Designing a nanobody against a Bacillales branched-chain amino acid ABC transporter substrate-binding protein

The chemical problem at this site was a mixed surface. Along a largely helical face, leucines, valines and phenylalanines lay among glutamates, glutamines and asparagines. A binder had to cover the hydrocarbon while offering partners to any polar groups it took away from water.

Our target was a protein annotated as a branched-chain amino acid ABC transporter substrate-binding protein from Bacillales, or possibly one domain of it: MTVLEVDQIDGMGKSQDGRQLLFMISDHLDWEQEGEHLLVLQEKINAYLSFIESEQYADHYPDEPFHEFVIEIHFLHAPSGKCEEFLSVVGEQLQPFHISIAVGE

We started from this nanobody: QVKLQESGGGLVQPGGSLRLSCASSVPISLIYIRGWYRQAPGKQRELVAGITSGGRIAYADSVKGRFTISRDDAKNTVFLQMNSLTTEDTAVYYCNALTLRVLDDPTYWGQGTQVTVSS

Structure prediction before any mutation:
């Protein structure tokens, strides 16, 4: 799955110590249509946060207390300045709730 | 145009209490996080308390056990009950909403309300 499937989780797994639930967004889009790209990424992030808030991961990991949730975005094309600013603002406000957004390799 | 409006600030003695309110004209269906930040003179703005749309709550360590965030979604309002106030709590308190909207500014700030704790 990729960022275009906004209602799908592209990847999910536990950390080695089982304390973190790790999510992946696979973003293959270039930045030629930046506004459209940002809107798709926004909806993808919203869907992941809704998945976390509703505890839908319990269907896959019953009775497992996670202490942190990490959303890692893997960009095929390096994020634009507007994208970096958006992720920075959102990431800062999520951290007190033990949710983080990271850019992968 | 003002989207978030704080009220309830003022002057209070140490050990006293205040209740802050923040009314929002941003539709509640668009808001993911509502929260309170504060900024004392010469200091950086810091999170005080936040609440997500799903009801997850976060507090700064310095206010845990003394402050309580709550909400009334029917009135699109978030509250901060501040008890056992000390002079270290003196600051301008700002309401904040995170909407996760990339083409608009993803975050909204109120104008702030002054809280002064002094004998």

Nothing was tested at the bench, and all structures and effects on binding came from computation. Numbering runs sequentially along each chain, without an antibody scheme. Every substitution was in the nanobody, and each variant was built on and compared with the current lead, initially the starting design.

Variant 1. Glycine 50 to serine, isoleucine 51 to phenylalanine and leucine 100 to glutamine were together predicted to be very harmful. The two CDR2 residues had only grazed the target's Phe97, whereas Leu100 in CDR3 had rested against its Asn46, Leu49 and Val90. No reliable pose emerged. An amide may have suited that partly oily patch poorly, but the bulkier CDR2 residues could also have been responsible.

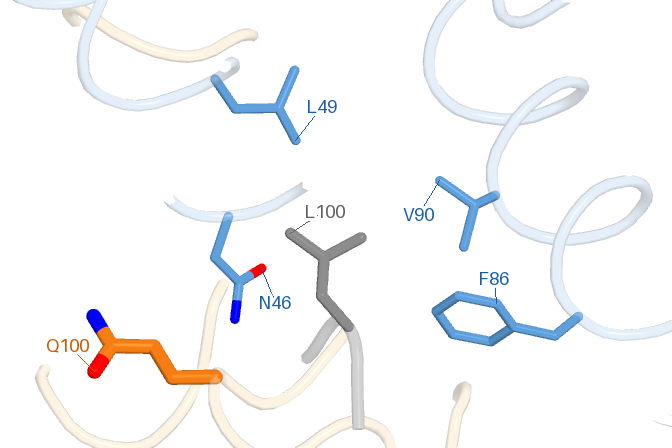
Leucine 100 to glutamine, laid onto the earlier pose near target Asn46, Leu49 and Val90, with the old side chain gray, the new one orange and target residues blue. Each close-up shows one of several predicted models, with close polar atoms joined by dashes; a bond that most other predictions lack is treated as absent in the text.

Variant 2. The calculation disfavored tyrosine 32 to phenylalanine with arginine 101 to glutamine. In CDR1, Phe32 kept the tyrosine's packing against target Leu49, Glu53 and Leu94 but lost its hydrogen bond to Glu53. Position 101 remained marginal to the interface, so the missing hydroxyl seemed the likelier cause.

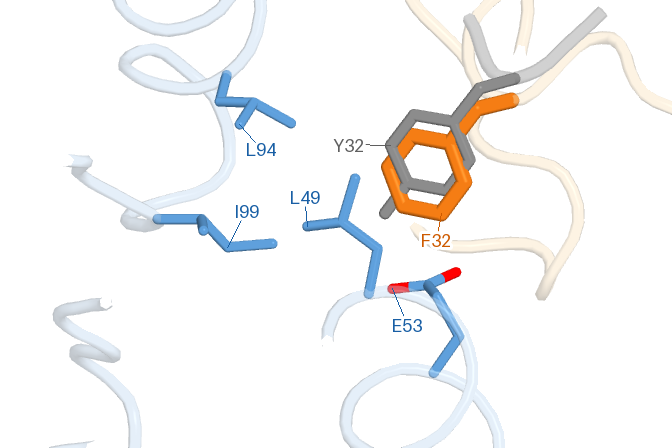
Tyrosine 32 to phenylalanine, with target Leu49, Glu53 and Leu94.

Variant 3. Leucine 100 to isoleucine, arginine 101 to tyrosine and threonine 107 to arginine were predicted to destabilize the complex greatly. Ile100 still met target Asn46 but no longer Leu49 or Val90, and the binder's Val102 left target Leu38, Leu39 and Gln42. Tyr101 gained packing on target Asn46, Arg107 on Val89 and Gln93, and binder Asp104 paired with target Lys82. These gains apparently could not offset the lost nonpolar contact.

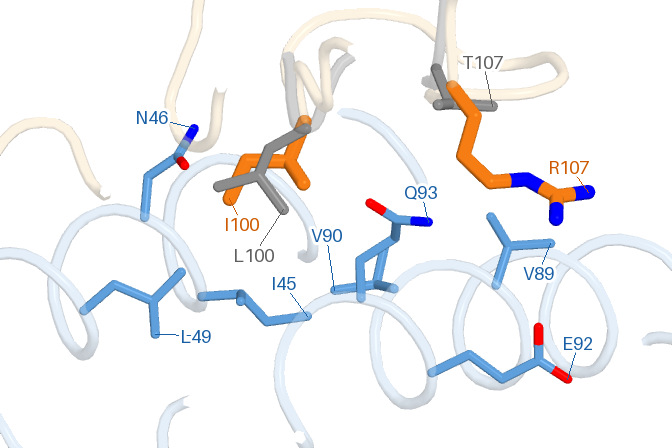
Leucine 100 to isoleucine and threonine 107 to arginine, with target Asn46, Leu49, Val89, Val90 and Gln93.

Variant 4. Isoleucine 51 to leucine, arginine 101 to methionine and leucine 103 to asparagine were predicted to be deleterious. Positions 51 and 101 hardly met the target before or after. Leu103 had covered target Leu39, but Asn103 found no lasting partner, perhaps being too short and polar. The binder's Leu100 also slipped off target Leu49.

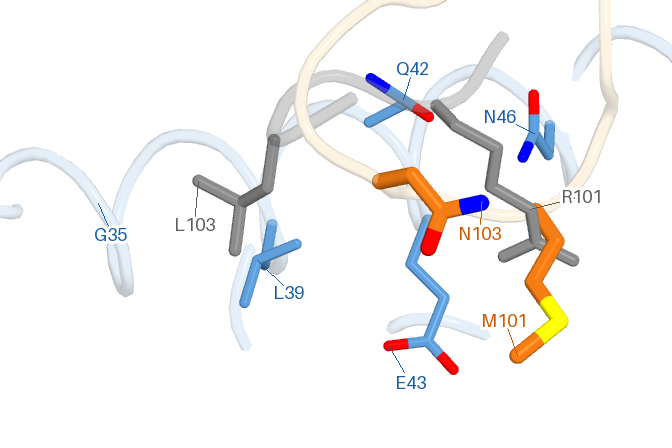
Leucine 103 to asparagine and arginine 101 to methionine, with target Leu39 and Gln42.

Variant 5. Combining isoleucine 33 to leucine, glycine 54 to isoleucine and arginine 56 to glutamine was strongly disfavored by the calculation. Ile33 had lain against target Gln93 and Phe97. Target Glu53 had received a backbone hydrogen bond from Gly54 and a salt bridge from Arg56, which also bonded to the backbone of target Ile52. With no dependable pose, I could only infer that removing the charge and crowding the glycine position unsettled CDR2.

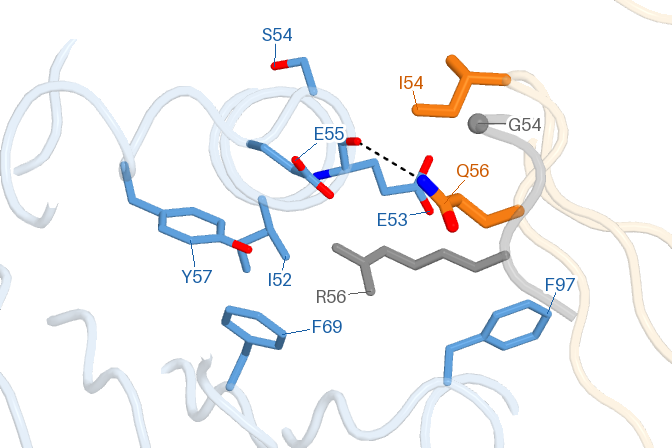
Arginine 56 to glutamine and glycine 54 to isoleucine, with target Ile52 and Glu53.

Variant 6. Severe harm was predicted for isoleucine 33 to leucine, leucine 98 to tyrosine and proline 106 to valine. Ile33 and Leu98 had both leaned on target Gln93, and Pro106 on target Phe86 and Val89. The variant could not be placed with confidence. Proline restricts the backbone, so replacing it may have loosened CDR3 as well as altering the packing.

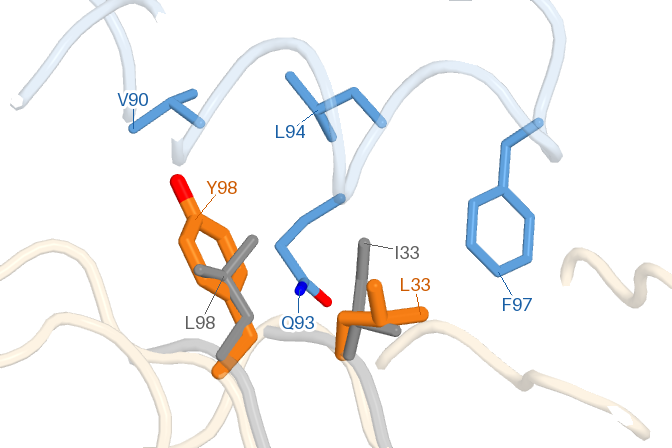
Isoleucine 33 to leucine and leucine 98 to tyrosine, with target Val90, Gln93, Leu94 and Phe97.

Variant 7. Tyrosine 32 to phenylalanine, isoleucine 51 to leucine and leucine 100 to phenylalanine were predicted to be highly deleterious. Again the pose was uncertain. The first two substitutions had each appeared in variants that kept one, which cast suspicion on a rigid ring where Leu100 had fitted among target Asn46, Leu49 and Val90. Accumulated smaller penalties were also possible.

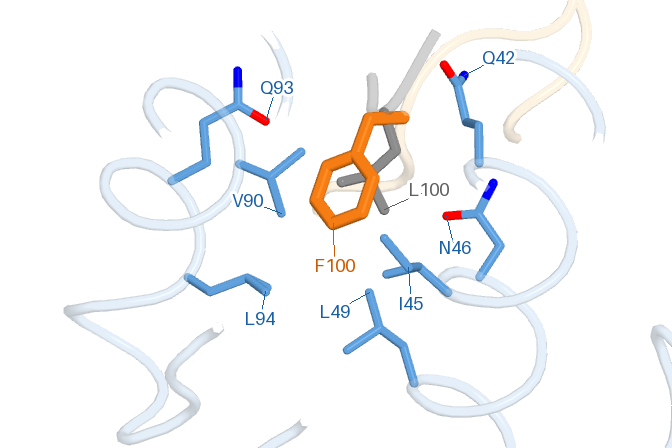
Leucine 100 to phenylalanine, with target Asn46, Leu49 and Val90.

Variant 8. The calculation strongly disfavored isoleucine 33 to glutamine, arginine 101 to methionine and valine 102 to serine. Val102 had nestled among target Leu38, Leu39, Gln42 and Phe86, with a backbone hydrogen bond to Gln42; Ser102, like Met101, merely brushed Gln42. Gln33 kept target Phe97 but lost Gln93. The binder's Leu100 and Leu103 shed packing too, suggesting a displaced CDR3 tip, despite added packing by its Leu98 and Pro106.

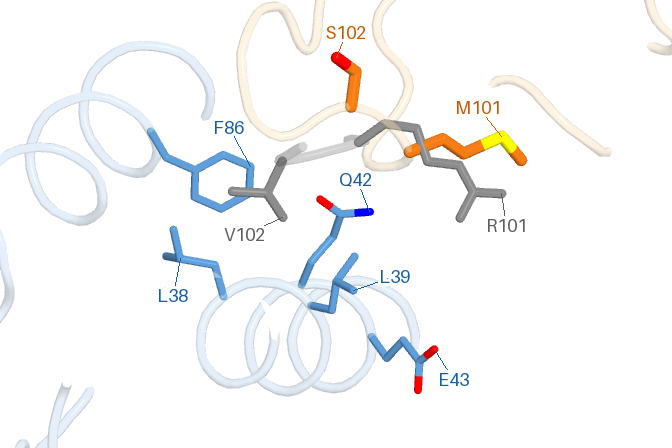
Valine 102 to serine and arginine 101 to methionine, with target Leu38, Leu39, Gln42 and Phe86.

Variant 9. Arginine 101 to asparagine, valine 102 to threonine and leucine 103 to arginine were predicted to be beneficial. Arg103 kept the leucine's packing on target Leu39 while adding a salt bridge to Glu36 and a backbone hydrogen bond to Lys82. Arginine plausibly suited this spot by offering a hydrocarbon stem and a charged tip. Asn101 gained a backbone hydrogen bond to target Gln42, and Thr102 retained one, though without valine's packing. Binder Leu100 exchanged target Leu49 for Phe86. The credit could not be divided, and all three were carried forward in the current lead.

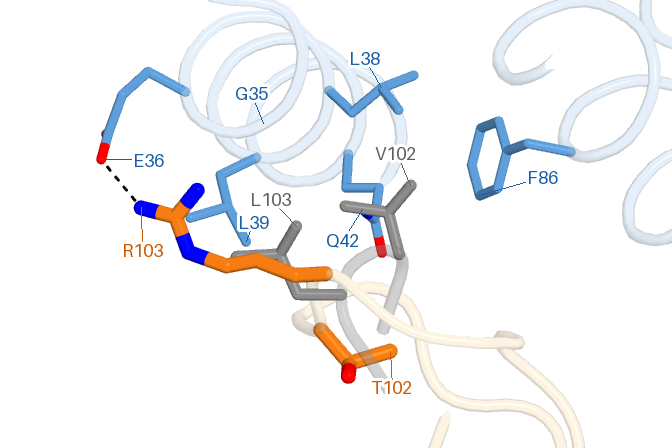
Valine 102 to threonine and leucine 103 to arginine, with target Glu36, Leu39 and Gln42.

Variant 10. Isoleucine 33 to tyrosine with leucine 98 to tyrosine was predicted to destabilize the complex severely. Both positions lost target Gln93, although Tyr33 kept Phe97, and Tyr98 kept Val90 and hydrogen-bonded to Asn46. The rings may have pushed CDR3 aside, since its Leu100 lost target Phe86, its Pro106 lost Val89, and its Asn101 no longer bonded to Gln42.

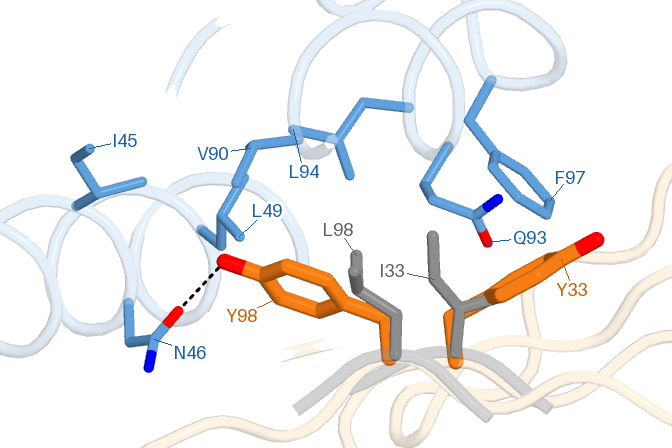
Leucine 98 to tyrosine and isoleucine 33 to tyrosine, with target Asn46, Val90, Gln93 and Phe97.

Variant 11. The calculation favored serine 53 to arginine with threonine 107 to serine. The binder's Ser53 had made no persistent contact, whereas the longer Arg53 hydrogen-bonded to target Asn46 and Ser50. Thr107 had only skimmed target Val89 and Gln93; Ser107 hydrogen-bonded to Gln93, as did the binder's Asn96. At target Glu53, Gly54 recovered its backbone bond while Arg56 lost its salt bridge. The new polar pairings presumably outweighed that loss, and both substitutions joined the current lead.

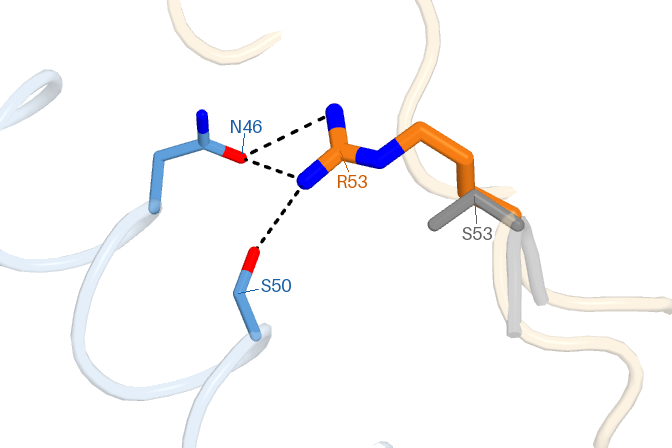
Serine 53 to arginine, with target Asn46 and Ser50.

Variant 12. Alanine 58 to leucine and serine 107 to tyrosine were predicted to be very harmful. Leu58 met the same target residues as alanine, Pro96 and Phe97. Tyr107 traded the hydrogen bond with target Gln93 for packing on Val89. Binder Leu100 also left target Val90, and binder Arg103 and Asp104 lost their bonds to target Lys82, suggesting that the added bulk shifted CDR3.

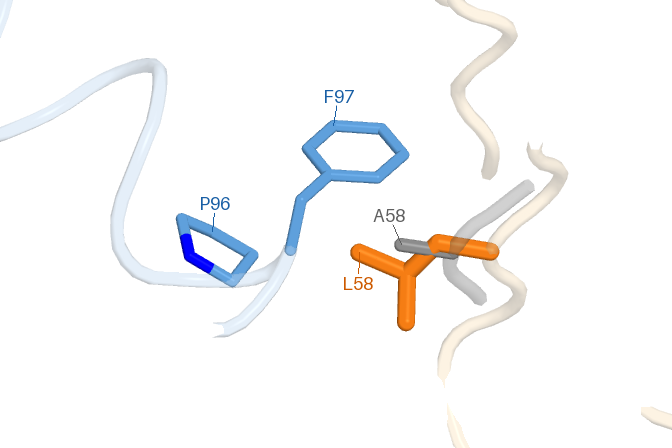
Alanine 58 to leucine, with target Pro96 and Phe97.

Variant 13. A large destabilization of the complex was predicted for alanine 58 to asparagine, leucine 100 to asparagine and arginine 103 to isoleucine. No trustworthy pose was found. Amides replaced the hydrocarbon that had faced target Pro96, Phe97 and Val90, and isoleucine could not reproduce the salt bridge to target Glu36. Any of these might have contributed.

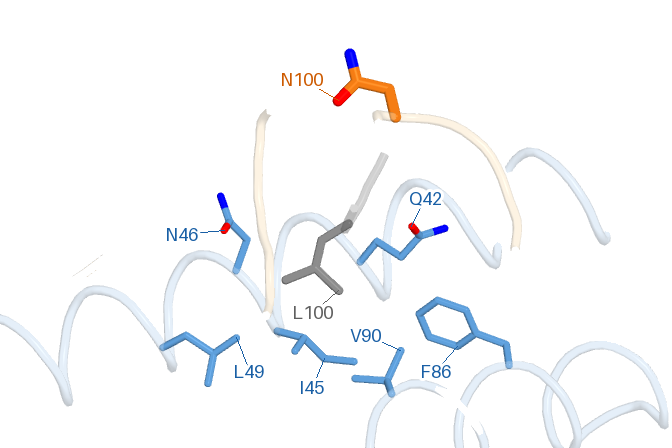
Leucine 100 to asparagine, laid onto the earlier pose near target Asn46, Phe86 and Val90.

Variant 14. Threonine 52 to serine, isoleucine 57 to valine and leucine 100 to aspartate were heavily disfavored by the calculation. Thr52 had bonded to target Glu53 and rested on Phe97, which Ile57 only grazed. The pose was unresolved, but a carboxylate in place of Leu100 beside target Val90 was the likeliest liability, because burying an unpaired charge is costly.

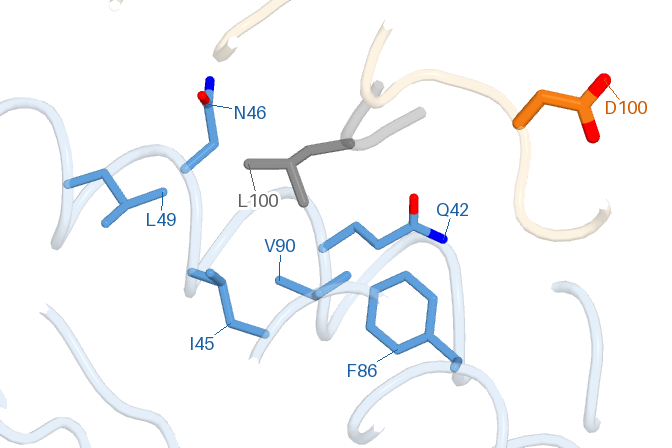
Leucine 100 to aspartate, laid onto the earlier pose near target Asn46, Phe86 and Val90.

Variant 15. Isoleucine 33 to leucine, glycine 54 to arginine and arginine 103 to lysine were predicted to be harmful. Lys103 preserved the arginine's contacts with target Gly35, Glu36, Leu39 and Lys82. Leu33, however, lost the isoleucine's packing on target Leu94, and Arg54 lay against target Glu53 without the glycine's backbone hydrogen bond. Those losses offered the readier explanation.

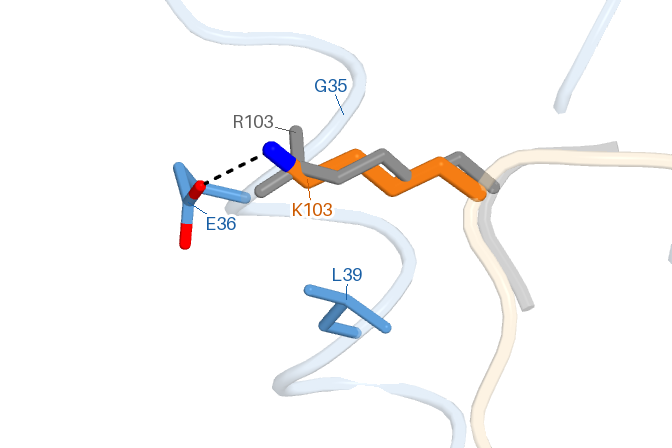
Arginine 103 to lysine, with target Gly35, Glu36 and Leu39.

Variant 16. Leucine 98 to glutamine, proline 106 to isoleucine and serine 107 to threonine were predicted to be strongly deleterious. Gln98 gained a hydrogen bond to target Gln93 but gave up Val90. Ile106 kept target Val89 but lost Phe86 and Val90, and Thr107 lost the bond to Gln93. Binder Arg53 also released target Asn46 and Ser50. Closer contact by binder Thr102 apparently did not compensate.

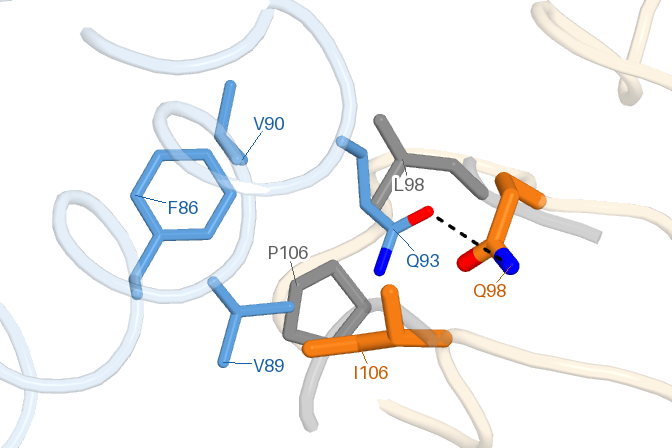
Leucine 98 to glutamine and proline 106 to isoleucine, with target Phe86, Val89, Val90 and Gln93.

Variant 17. Threonine 102 to valine with arginine 103 to lysine was disfavored by the calculation. Val102 kept the backbone bond to target Gln42 without recovering its original packing. Lys103 retained only target Leu39, losing Gly35, Glu36 and Lys82, and binder Asp104 lost its salt bridge to Lys82. Lysine had held those contacts in variant 15, so their loss may have depended on its neighbor.

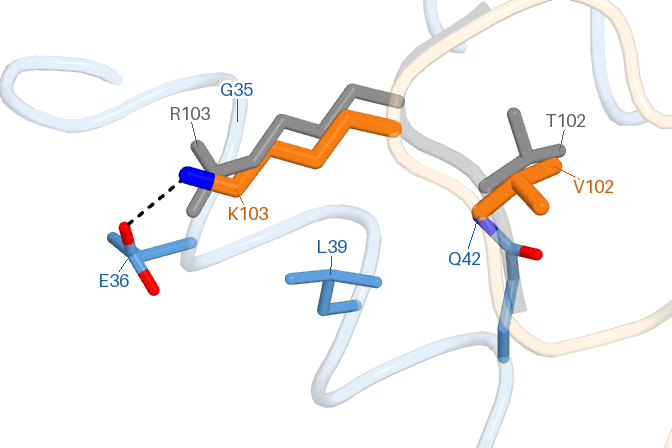
Arginine 103 to lysine and threonine 102 to valine, with target Gly35, Glu36, Leu39 and Gln42.

The best design overall was variant 11, which carried Arg53, Asn101, Thr102, Arg103 and Ser107. It had a confidently modelled interface and was predicted to bind far better than the starting design: QVKLQESGGGLVQPGGSLRLSCASSVPISLIYIRGWYRQAPGKQRELVAGITRGGRIAYADSVKGRFTISRDDAKNTVFLQMNSLTTEDTAVYYCNALTLNTRDDPSYWGQGTQVTVSS

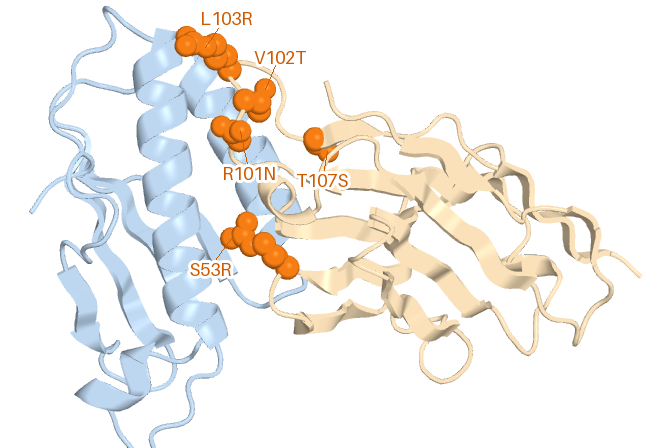
The whole final complex, with the target pale blue, the binder pale orange and side chains that differ from the start as orange spheres.

What did this target want? Since substitutions always came in groups, each preference was an inference. The predictions favored a closely fitted nonpolar center: binder Ile33 against target Gln93, Leu94 and Phe97, Leu98 and Leu100 on Val90, Pro106 across Phe86, Val89 and Val90, and a small Ala58 at Pro96 and Phe97.

Around that center they favored matched polar groups. Binder Tyr32, Thr52 and the Gly54 backbone served target Glu53, with Arg56 alongside. Binder Arg53 reached target Asn46 and Ser50, and a small hydroxyl at 107 met target Gln93. At the CDR3 tip, the backbones of Asn101 and Thr102 held target Gln42, a long cationic Arg103 spanned target Leu39 and Glu36, and Asp104 paired with target Lys82.

The predictions argued against stripping the hydroxyl from Tyr32, replacing Gly54 or Pro106, and putting large side chains at 58 or 107. Above all, they disfavored every variant that altered Ile33, Leu98 or Leu100, whether the replacement was polar, aromatic or simply branched differently.